Mutations in a nanobody designed against the BRCT domain of DNA topoisomerase 2-binding protein 1-A

The target is a BRCT domain of Xenopus laevis DNA topoisomerase 2-binding protein 1-A.

Target sequence: APDDLLDGCRIYLCGFGGRKLDKLRKLINNGGGVRFNQLTGDVTHIIVGETDEELKQFLNKTQHRPYVLTVKWLLDSFAKGHLQPEEIYFH

Starting nanobody, numbered sequentially rather than by an antibody scheme: EVQLVESGGGVVQPGGSLRLSCAASGFTFSNALMSWVRQAPGKGPEWVSWIIGKGGVKFYADSVKGRFTISRDNSKNTLYLQMNSLRPEDTALYYCATDEDFLSDKISSSQGTLVTVSS

Structure prediction before any mutation:
């Protein structure tokens, strides 16, 4: 079901603004995902619109690397009703 | 070319109901993000509800949740908003809008239909 599609996903949105960011936040919330406003070791998925220096530095320093994906992973997962394999959506 | 034409506005007493329709053309309707937006006198636009994708994932503003229902009929390329338990604060110009593609920042909207909720 859509309301638990993202159970267990702790998601950071990187490099989105405006309407696109608002739409993605609503989508994640509706799917039961947890949105993180800070890059921490607890993040499981980073969805990248625009990369920045903070992201690059985080990825260089972290021992537990989250998935770093395009937004299509999220959209396709909703469209199909189940999580898609992360490996084909690497950013 | 994207065209959106809405209808169904009018004057209704508090507690009443109205159904708005939005006929769409010029894009792939069944894949599009479709939304209803309202603008009360002297205020900025407020997204009321949106519906995305083939599966019909629906979202509502807290102010209308439980009272309004968005739906789509892909065979008629038509978006609907069923508005129940209307309140005076629902008075606004209502229009439909589409992003065509969820990732687009470009938005197309209809001209709007006035809904007045008044005793």
């Amino acid at each position: 079901a859509p309301d638990d599609l993202l159970d267990g996903c702790r998601i950071y949105l990187c490099g989105f603004g405006g309407r696109k960011l608002d739409k993605l936040r609503k989508l994640i919330n509706n799917g039961g995902g947890v949105r993180f406003n800070q890059l921490t070791g607890d993040v499981t998925h980073i969805i990248v619109g625009e990369t920045d220096e903070e992201l690059k530095q985080f990825l260089n320093k972290t021992q537990h690397r989250p998935y770093v994906l395009t937004v299509k992973w999220l959209l396709d997962s909703f469209a199909k009703g189940h999580l898609q394999p992360e490996e084909i959506y690497f950013h | 070319e994207v065209q959106l034409v809405e209808s169904g506005g009018g004057v209704v007493q508090p507690g009443g109901s109205l159904r708005l329709s939005c006929a769409a053309s010029g894009f792939t309707f069944s894949n599009a993000l479709m939304s209803w937006v309202r603008q009360a006198p002297g205020k900025g636009p407020e997204w009321v509800s949106w519906i995305i994708g083939k599966g019909g994932v629906k979202f509502y503003a807290d102010s209308v949740k439980g009272r309004f229902t968005i739906s789509r009929d892909n065979s008629k390329n038509t978006l609907y908003l069923q508005m129940n338990s209307l309140r005076p604060e629902d008075t606004a110009l209502y229009y439909c809008a589409t992003d065509e593609d969820f990732l687009s920042d470009k938005i197309s909207s209809s001209q709007g239909t006035l809904v007045t909720v008044s005793s």

All structures and outcomes below are computed predictions, and none has been measured experimentally.

1. For I52L with F102Y, the predicted binding outlook is negative relative to the starting design. Binder Ile52 only grazes target Leu27, but binder Phe102 lies against target Lys23, Leu24, Leu27 and Leu75, and its backbone hydrogen-bonds to Lys23. The mutant cannot be placed reliably on the target. An added hydroxyl may suit this largely nonpolar patch poorly, although the effects of the two mutations cannot be separated. The starting design remains the current lead.

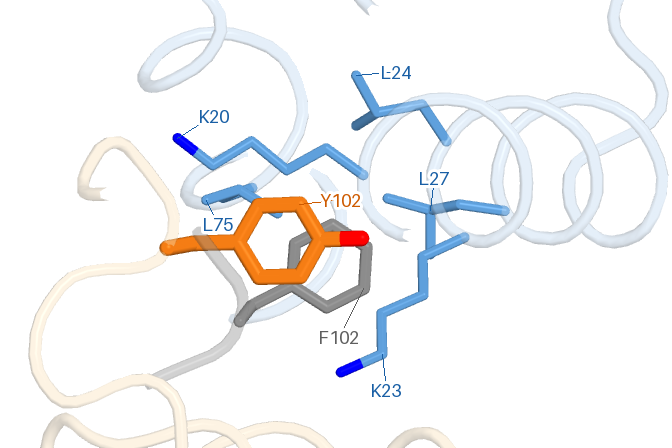
F102Y is shown with the old side chain in gray, the new one in orange, and target Lys20, Lys23, Leu24, Leu27 and Leu75 in blue. The close-ups each come from a single predicted structure, whose polar contacts are dashed; a bond that most other predictions lack is treated as absent in the text.

2. Carrying F59Y and S104A, the binder is predicted to bind less well than the current lead. Binder Phe59 rests on target Leu27 and Asn30, and the backbone of binder Ser104 hydrogen-bonds to target Lys23. No dependable binding mode emerges for the mutant. Alanine could in principle keep a backbone bond, so the cause may be the hydroxyl added at position 59 or an altered loop shape around position 104.

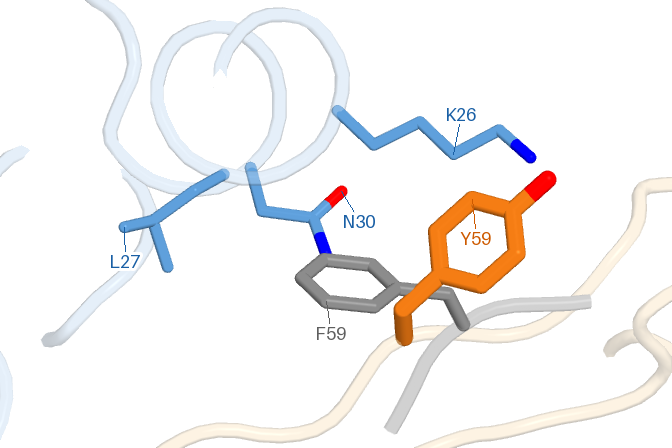
F59Y is shown with target Lys26, Leu27 and Asn30.

3. As a result of G53W, predicted affinity increases. Binder Gly53 has no persistent contact with the target, whereas Trp53 reaches target Leu27, Leu75, Phe78 and Ala79. These helical residues form a hydrophobic surface, and covering it with a broad indole ring probably accounts for the gain. This mutant becomes the current lead.

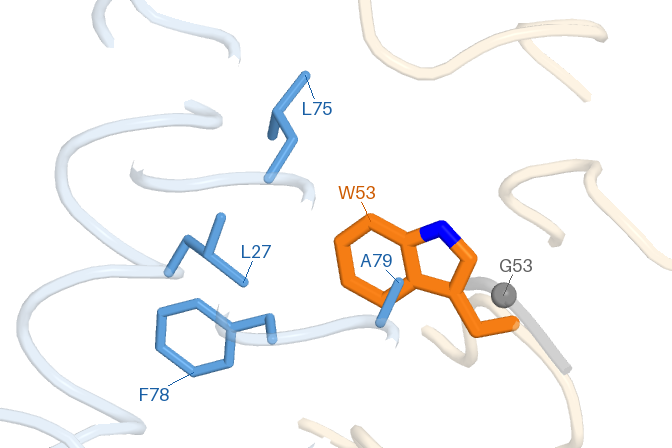
G53W is shown with target Leu27, Leu75, Phe78 and Ala79.

4. With W53L and L103Q, the computed binding outlook is strongly negative. In the current lead, binder Trp53 covers the hydrophobic surface just described, and binder Leu103 sits against target Val71 and Leu75. The mutant has no reliably modelled position. Shrinking one nonpolar side chain and making the other polar plausibly weakens packing around target Leu75, and neither mutation is kept.

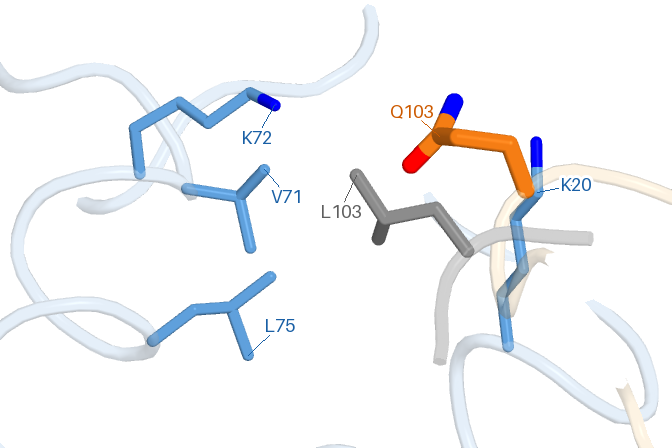
L103Q is shown with target Lys20, Val71, Lys72 and Leu75, with the mutant superimposed on the earlier design's pose.

5. Carrying G55S and F59I, the binder is improved in predicted binding over the current lead. Binder Gly55 makes no lasting contact, whereas the Ser55 side chain hydrogen-bonds to the backbone of target Ala79. Binder Phe59 touches target Lys26 and Asn30 at this stage, while Ile59 touches Leu27 and Asn30, and binder Trp47 now meets target Lys26. The new hydrogen bond, the fit of the smaller branched side chain, or both may help. Both mutations pass into the current lead.

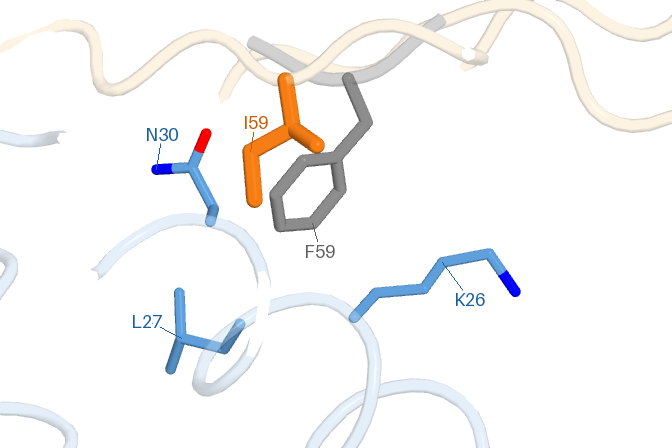
F59I is shown with target Lys26, Leu27 and Asn30.

6. As a result of D105Q, modelled affinity falls sharply. Binder Asp105 only brushes target Lys20, and Gln105 finds no stable partner, yet the binder shifts. Its Trp47 gains target Arg19 and Lys23, its Trp50 trades target Lys26 for Leu75, its Trp53 leaves target Phe78, and its Ser55 loses the bond to target Ala79. The negative charge may help orient the binder near this basic stretch, but so slight a contact does not explain so large a loss. Asp105 is retained.

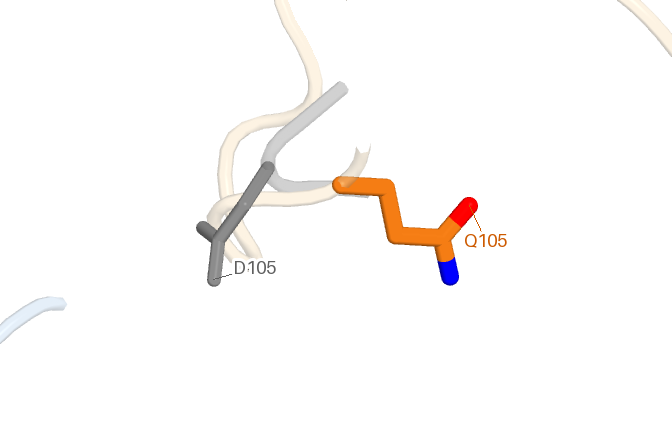
D105Q is shown with the old binder superimposed on the new pose and no target residue near enough to draw.

7. For W50Y with K54G, the predicted binding outlook is positive. Binder Trp50 lies against target Lys23 and Lys26, whereas Tyr50 contacts Lys23 and Leu27 and hydrogen-bonds to the Lys23 backbone. Binder Lys54 has no steady partner, and Gly54 just reaches target Ala79. The binder resettles so that its Trp47 hydrogen-bonds to target Asp22 and rests on Asp22 and Lys23. In exchange, binder Trp53 leaves target Phe78, the binder Ser55 side chain loses its bond to target Ala79, and binder Asp99 loses its salt bridge to target Arg19. A smaller hydrogen-bonding ring and a more flexible loop may together permit a better fit. Both mutations join the current lead.

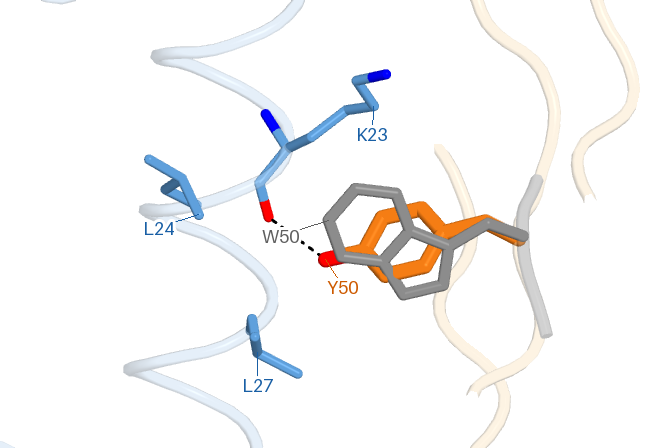
W50Y is shown with target Lys23, Leu24 and Leu27, with the old binder superimposed on the new pose.

8. Carrying W53H, the binder is impaired in predicted binding. In the current lead, binder Trp53 spans target Leu75, Asp76 and Ala79, but His53 reaches only Ala79. The smaller, more polar ring probably covers too little of this helix, and a new hydrogen bond from the backbone of binder Leu103 to target Lys20 does not appear to compensate. Trp53 stays.

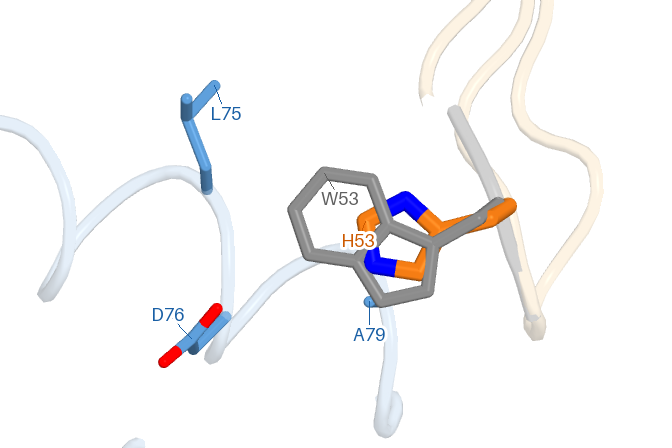
W53H is shown with target Leu75, Asp76 and Ala79.

9. As a result of Y50F and D99F, expected affinity decreases greatly, and the mutant has no trustworthy placement. Phenylalanine lacks the hydroxyl through which binder Tyr50 bonds to the backbone of target Lys23. Binder Asp99 has no persistent contact in the current lead, but replacing it exchanges a negative charge for a bulky ring near a basic helix. Either change could be responsible, and neither is kept.

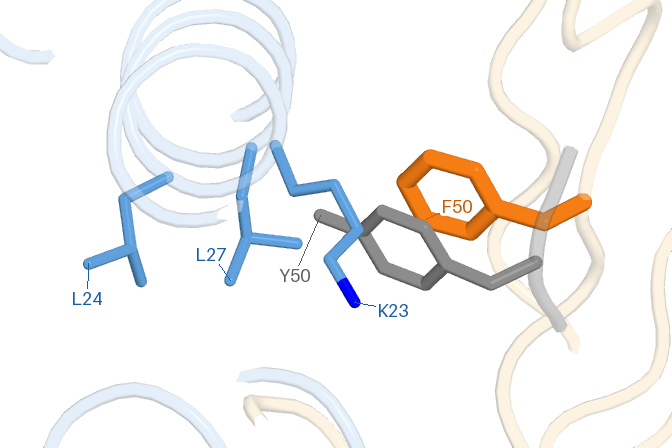
Y50F is shown with target Lys23, Leu24 and Leu27.

10. For D99E, the modelled binding outlook is strongly negative. Unlike binder Asp99, the longer Glu99 reaches target Lys23 and forms a salt bridge, and binder Ile107 gains contact with target Arg19. However, the binder moves, and its Trp47 loses the hydrogen bond to target Asp22 along with its packing against Asp22 and Lys23. The new charge pair seems to come at the cost of a better overall arrangement. The current lead is unchanged.

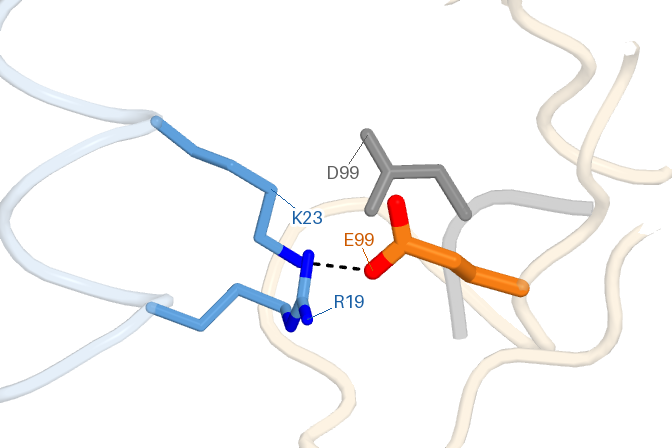
D99E is shown with target Arg19 and Lys23, with the old binder superimposed on the new pose.

11. Carrying G54K and I59F, the binder is predicted to bind far less well than the current lead. Binder Lys54 gives up the light touch of Gly54 on target Ala79. Binder Ile59 contacts target Lys26, Leu27 and Asn30, while Phe59 contacts Pro2, Leu27, Asn30 and Phe78. In the shifted complex, binder Tyr50 gains target Lys26, binder Trp53 regains target Phe78, and binder Asp99 again pairs with target Arg19. These gains may be outweighed by the departure of binder Trp47 from target Asp22 and Lys23. Both reversions are dropped.

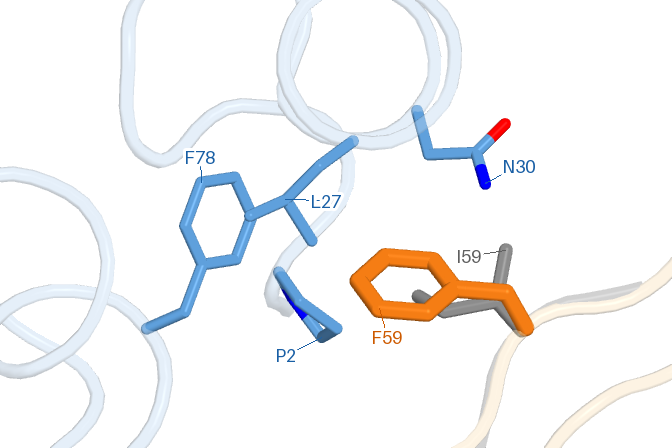
I59F is shown with target Pro2, Leu27, Asn30 and Phe78, with the old binder superimposed on the new pose.

12. As a result of G54K and S55G, computed affinity drops steeply. In the current lead, binder Ser55 hydrogen-bonds to the backbone of target Phe78, rests on target Ala79 and shares a backbone-to-backbone bond with it. Neither Lys54 nor Gly55 holds a target contact. The binder shifts, bringing its Tyr50 to target Lys26 and its Trp53 to target Leu27 and Phe78, while its Trp47 again leaves target Asp22 and Lys23. Mutant 11 shares both G54K and this loss, which suggests that Gly54 supports the favored orientation, though no mutant isolates it. The current lead stands.

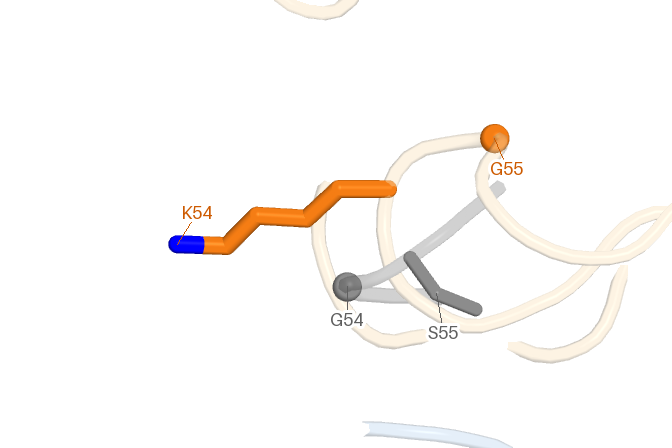
S55G and G54K are shown with the old binder superimposed on the new pose and no target residue near enough to draw.

13. With L33F and W53F, the predicted binding outlook is strongly negative. Binder Leu33 lies at the edge of contact with target Leu75, and binder Trp53 covers target Leu75, Asp76 and Ala79. The mutant's position is too uncertain to assign contacts. Phe53 may cover less of the helix than tryptophan does, and Phe33 may crowd its neighbors. Neither is carried forward.

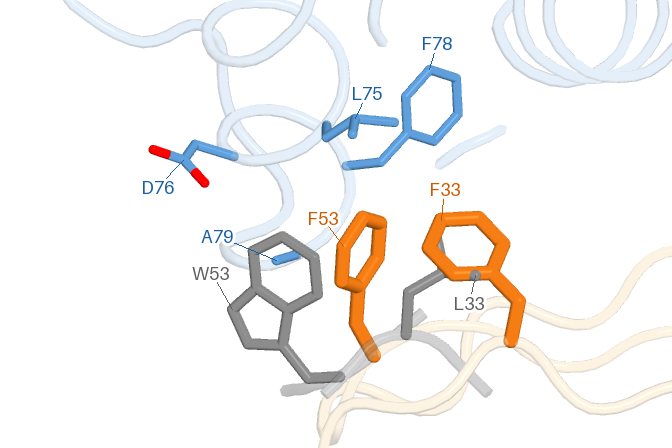
W53F and L33F are shown with target Leu75, Asp76, Phe78 and Ala79.

14. Carrying L33G and I52V, the binder is severely impaired in modelled binding and adopts no well-defined binding mode. Binder Ile52 sits against target Phe78 and Ala79 in the current lead, and the shorter valine may fill that space less well. Binder Leu33 hardly meets target Leu75, but its side chain could support the adjacent binding loops. Both original residues are retained.

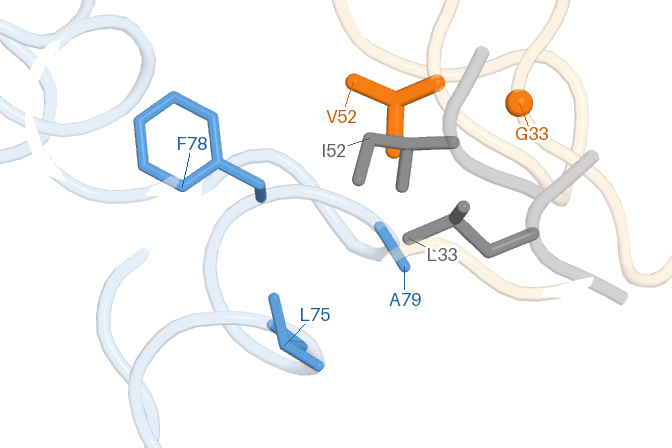
I52V and L33G are shown with target Leu75, Phe78 and Ala79.

15. As a result of Y50T and F102W, predicted affinity decreases markedly. Binder Thr50 keeps neither the hydrogen bond of Tyr50 to the target Lys23 backbone nor its packing against Lys23 and Leu27. Binder Trp102 extends to target Leu24 and Leu75, where Phe102 touches only Lys23. Elsewhere, binder Trp47 loses target Asp22, and binder Ile59 loses target Lys26. Wider coverage at position 102 apparently cannot offset these losses, and the mutant is set aside.

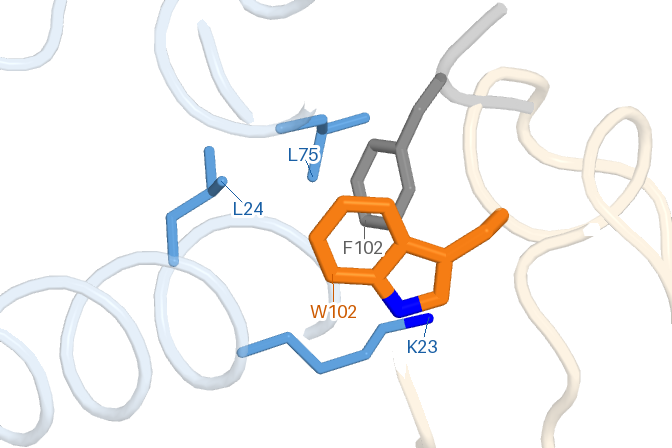
F102W is shown with target Lys23, Leu24 and Leu75, with the old binder superimposed on the new pose.

16. For Y50W with W53S, the computed binding outlook is strongly negative. Binder Trp50 keeps target Lys23 and Leu27 and adds Leu75, but lacks the tyrosine's bond to the Lys23 backbone. Binder Ser53 merely skims target Ala79, giving up Leu75 and Asp76. Binder Ser35 gains a hydrogen bond to target Lys23, while binder Asp62 loses its salt bridge to target Lys26. Mutant 8 suggests that reduced coverage at position 53 contributes to the decline. Neither mutation is kept.

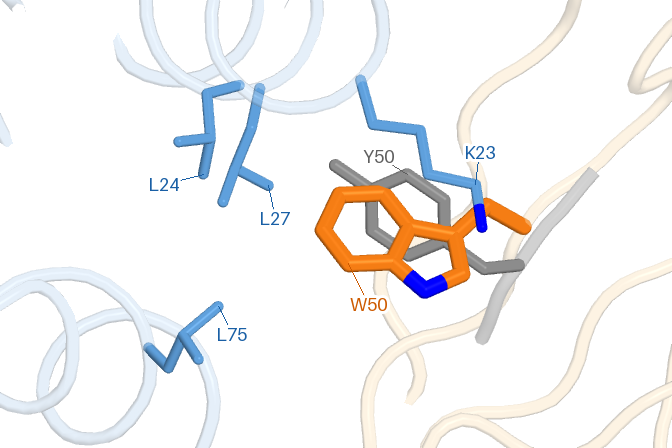
Y50W is shown with target Lys23, Leu24, Leu27 and Leu75.

17. Carrying V57I, the binder is expected to bind far more weakly than the current lead. Binder Val57 rests against target Phe78, and the mutant cannot be positioned with confidence. There may be no room for an extra carbon, although the contacts alone do not explain the size of the effect. Val57 stays.

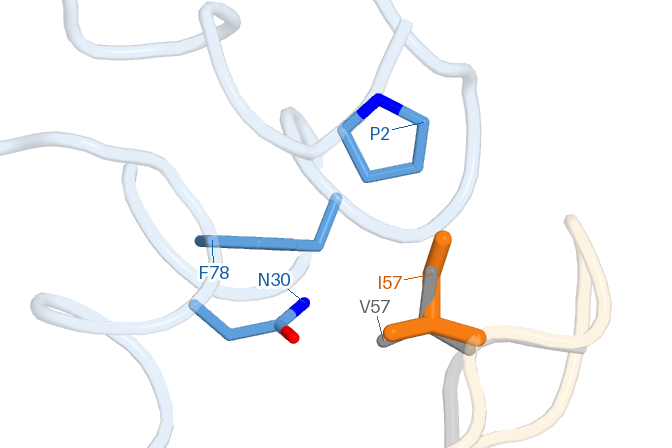
V57I is shown with target Pro2, Asn30 and Phe78.

The best design overall is mutant 7, which carries W50Y, G53W, K54G, G55S and F59I. Its predicted binding is far better than that of the starting design, and its interface is modelled with confidence.

Final sequence: EVQLVESGGGVVQPGGSLRLSCAASGFTFSNALMSWVRQAPGKGPEWVSYIIWGSGVKIYADSVKGRFTISRDNSKNTLYLQMNSLRPEDTALYYCATDEDFLSDKISSSQGTLVTVSS

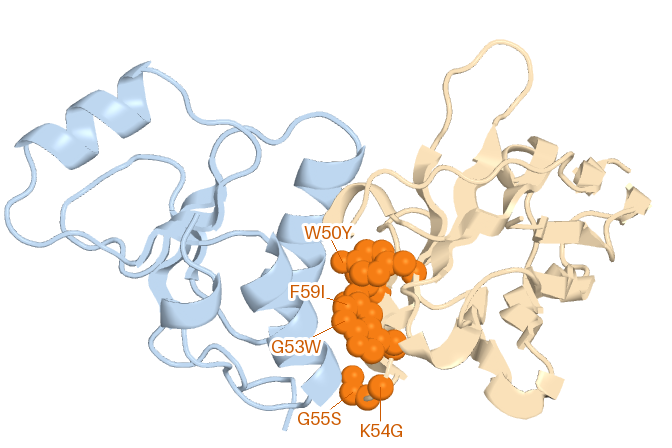
The whole final complex is shown with the target in pale blue, the binder in pale orange, and side chains that differ from the start as orange spheres.

The predictions favor a binder that engages two helical stretches of the target together. Along target Asp22 to Asn30, they favor tryptophan at binder position 47 to bond with Asp22 and lie against Lys23 and Lys26. Binder position 50 suits tyrosine, whose ring meets target Lys23 and Leu27 while its hydroxyl bonds to the Lys23 backbone. The branched, nonpolar binder Ile59 covers target Lys26, Leu27 and Asn30, the acidic binder Asp62 pairs with target Lys26, and the aromatic binder Phe102 rests on target Lys23.

Along target Leu75 to Ala79, the best-supported preference is a large aromatic at binder position 53, where tryptophan outperforms both glycine and histidine in single-mutation predictions. The aliphatic binder residues Ile52 and Val57 meet target Phe78, and the small, polar binder Ser55 bonds to the target backbone, possibly helped by glycine at position 54.

The predictions disfavor lengthening binder Val57 or Asp99 and replacing binder Asp105 with glutamine, although these look like modest changes. They also disfavor the paired mutations that replace binder Leu33, remove Tyr50 or restore Lys54. New contacts, even a salt bridge, bring no predicted benefit when binder Trp47 loses its hold on target Asp22.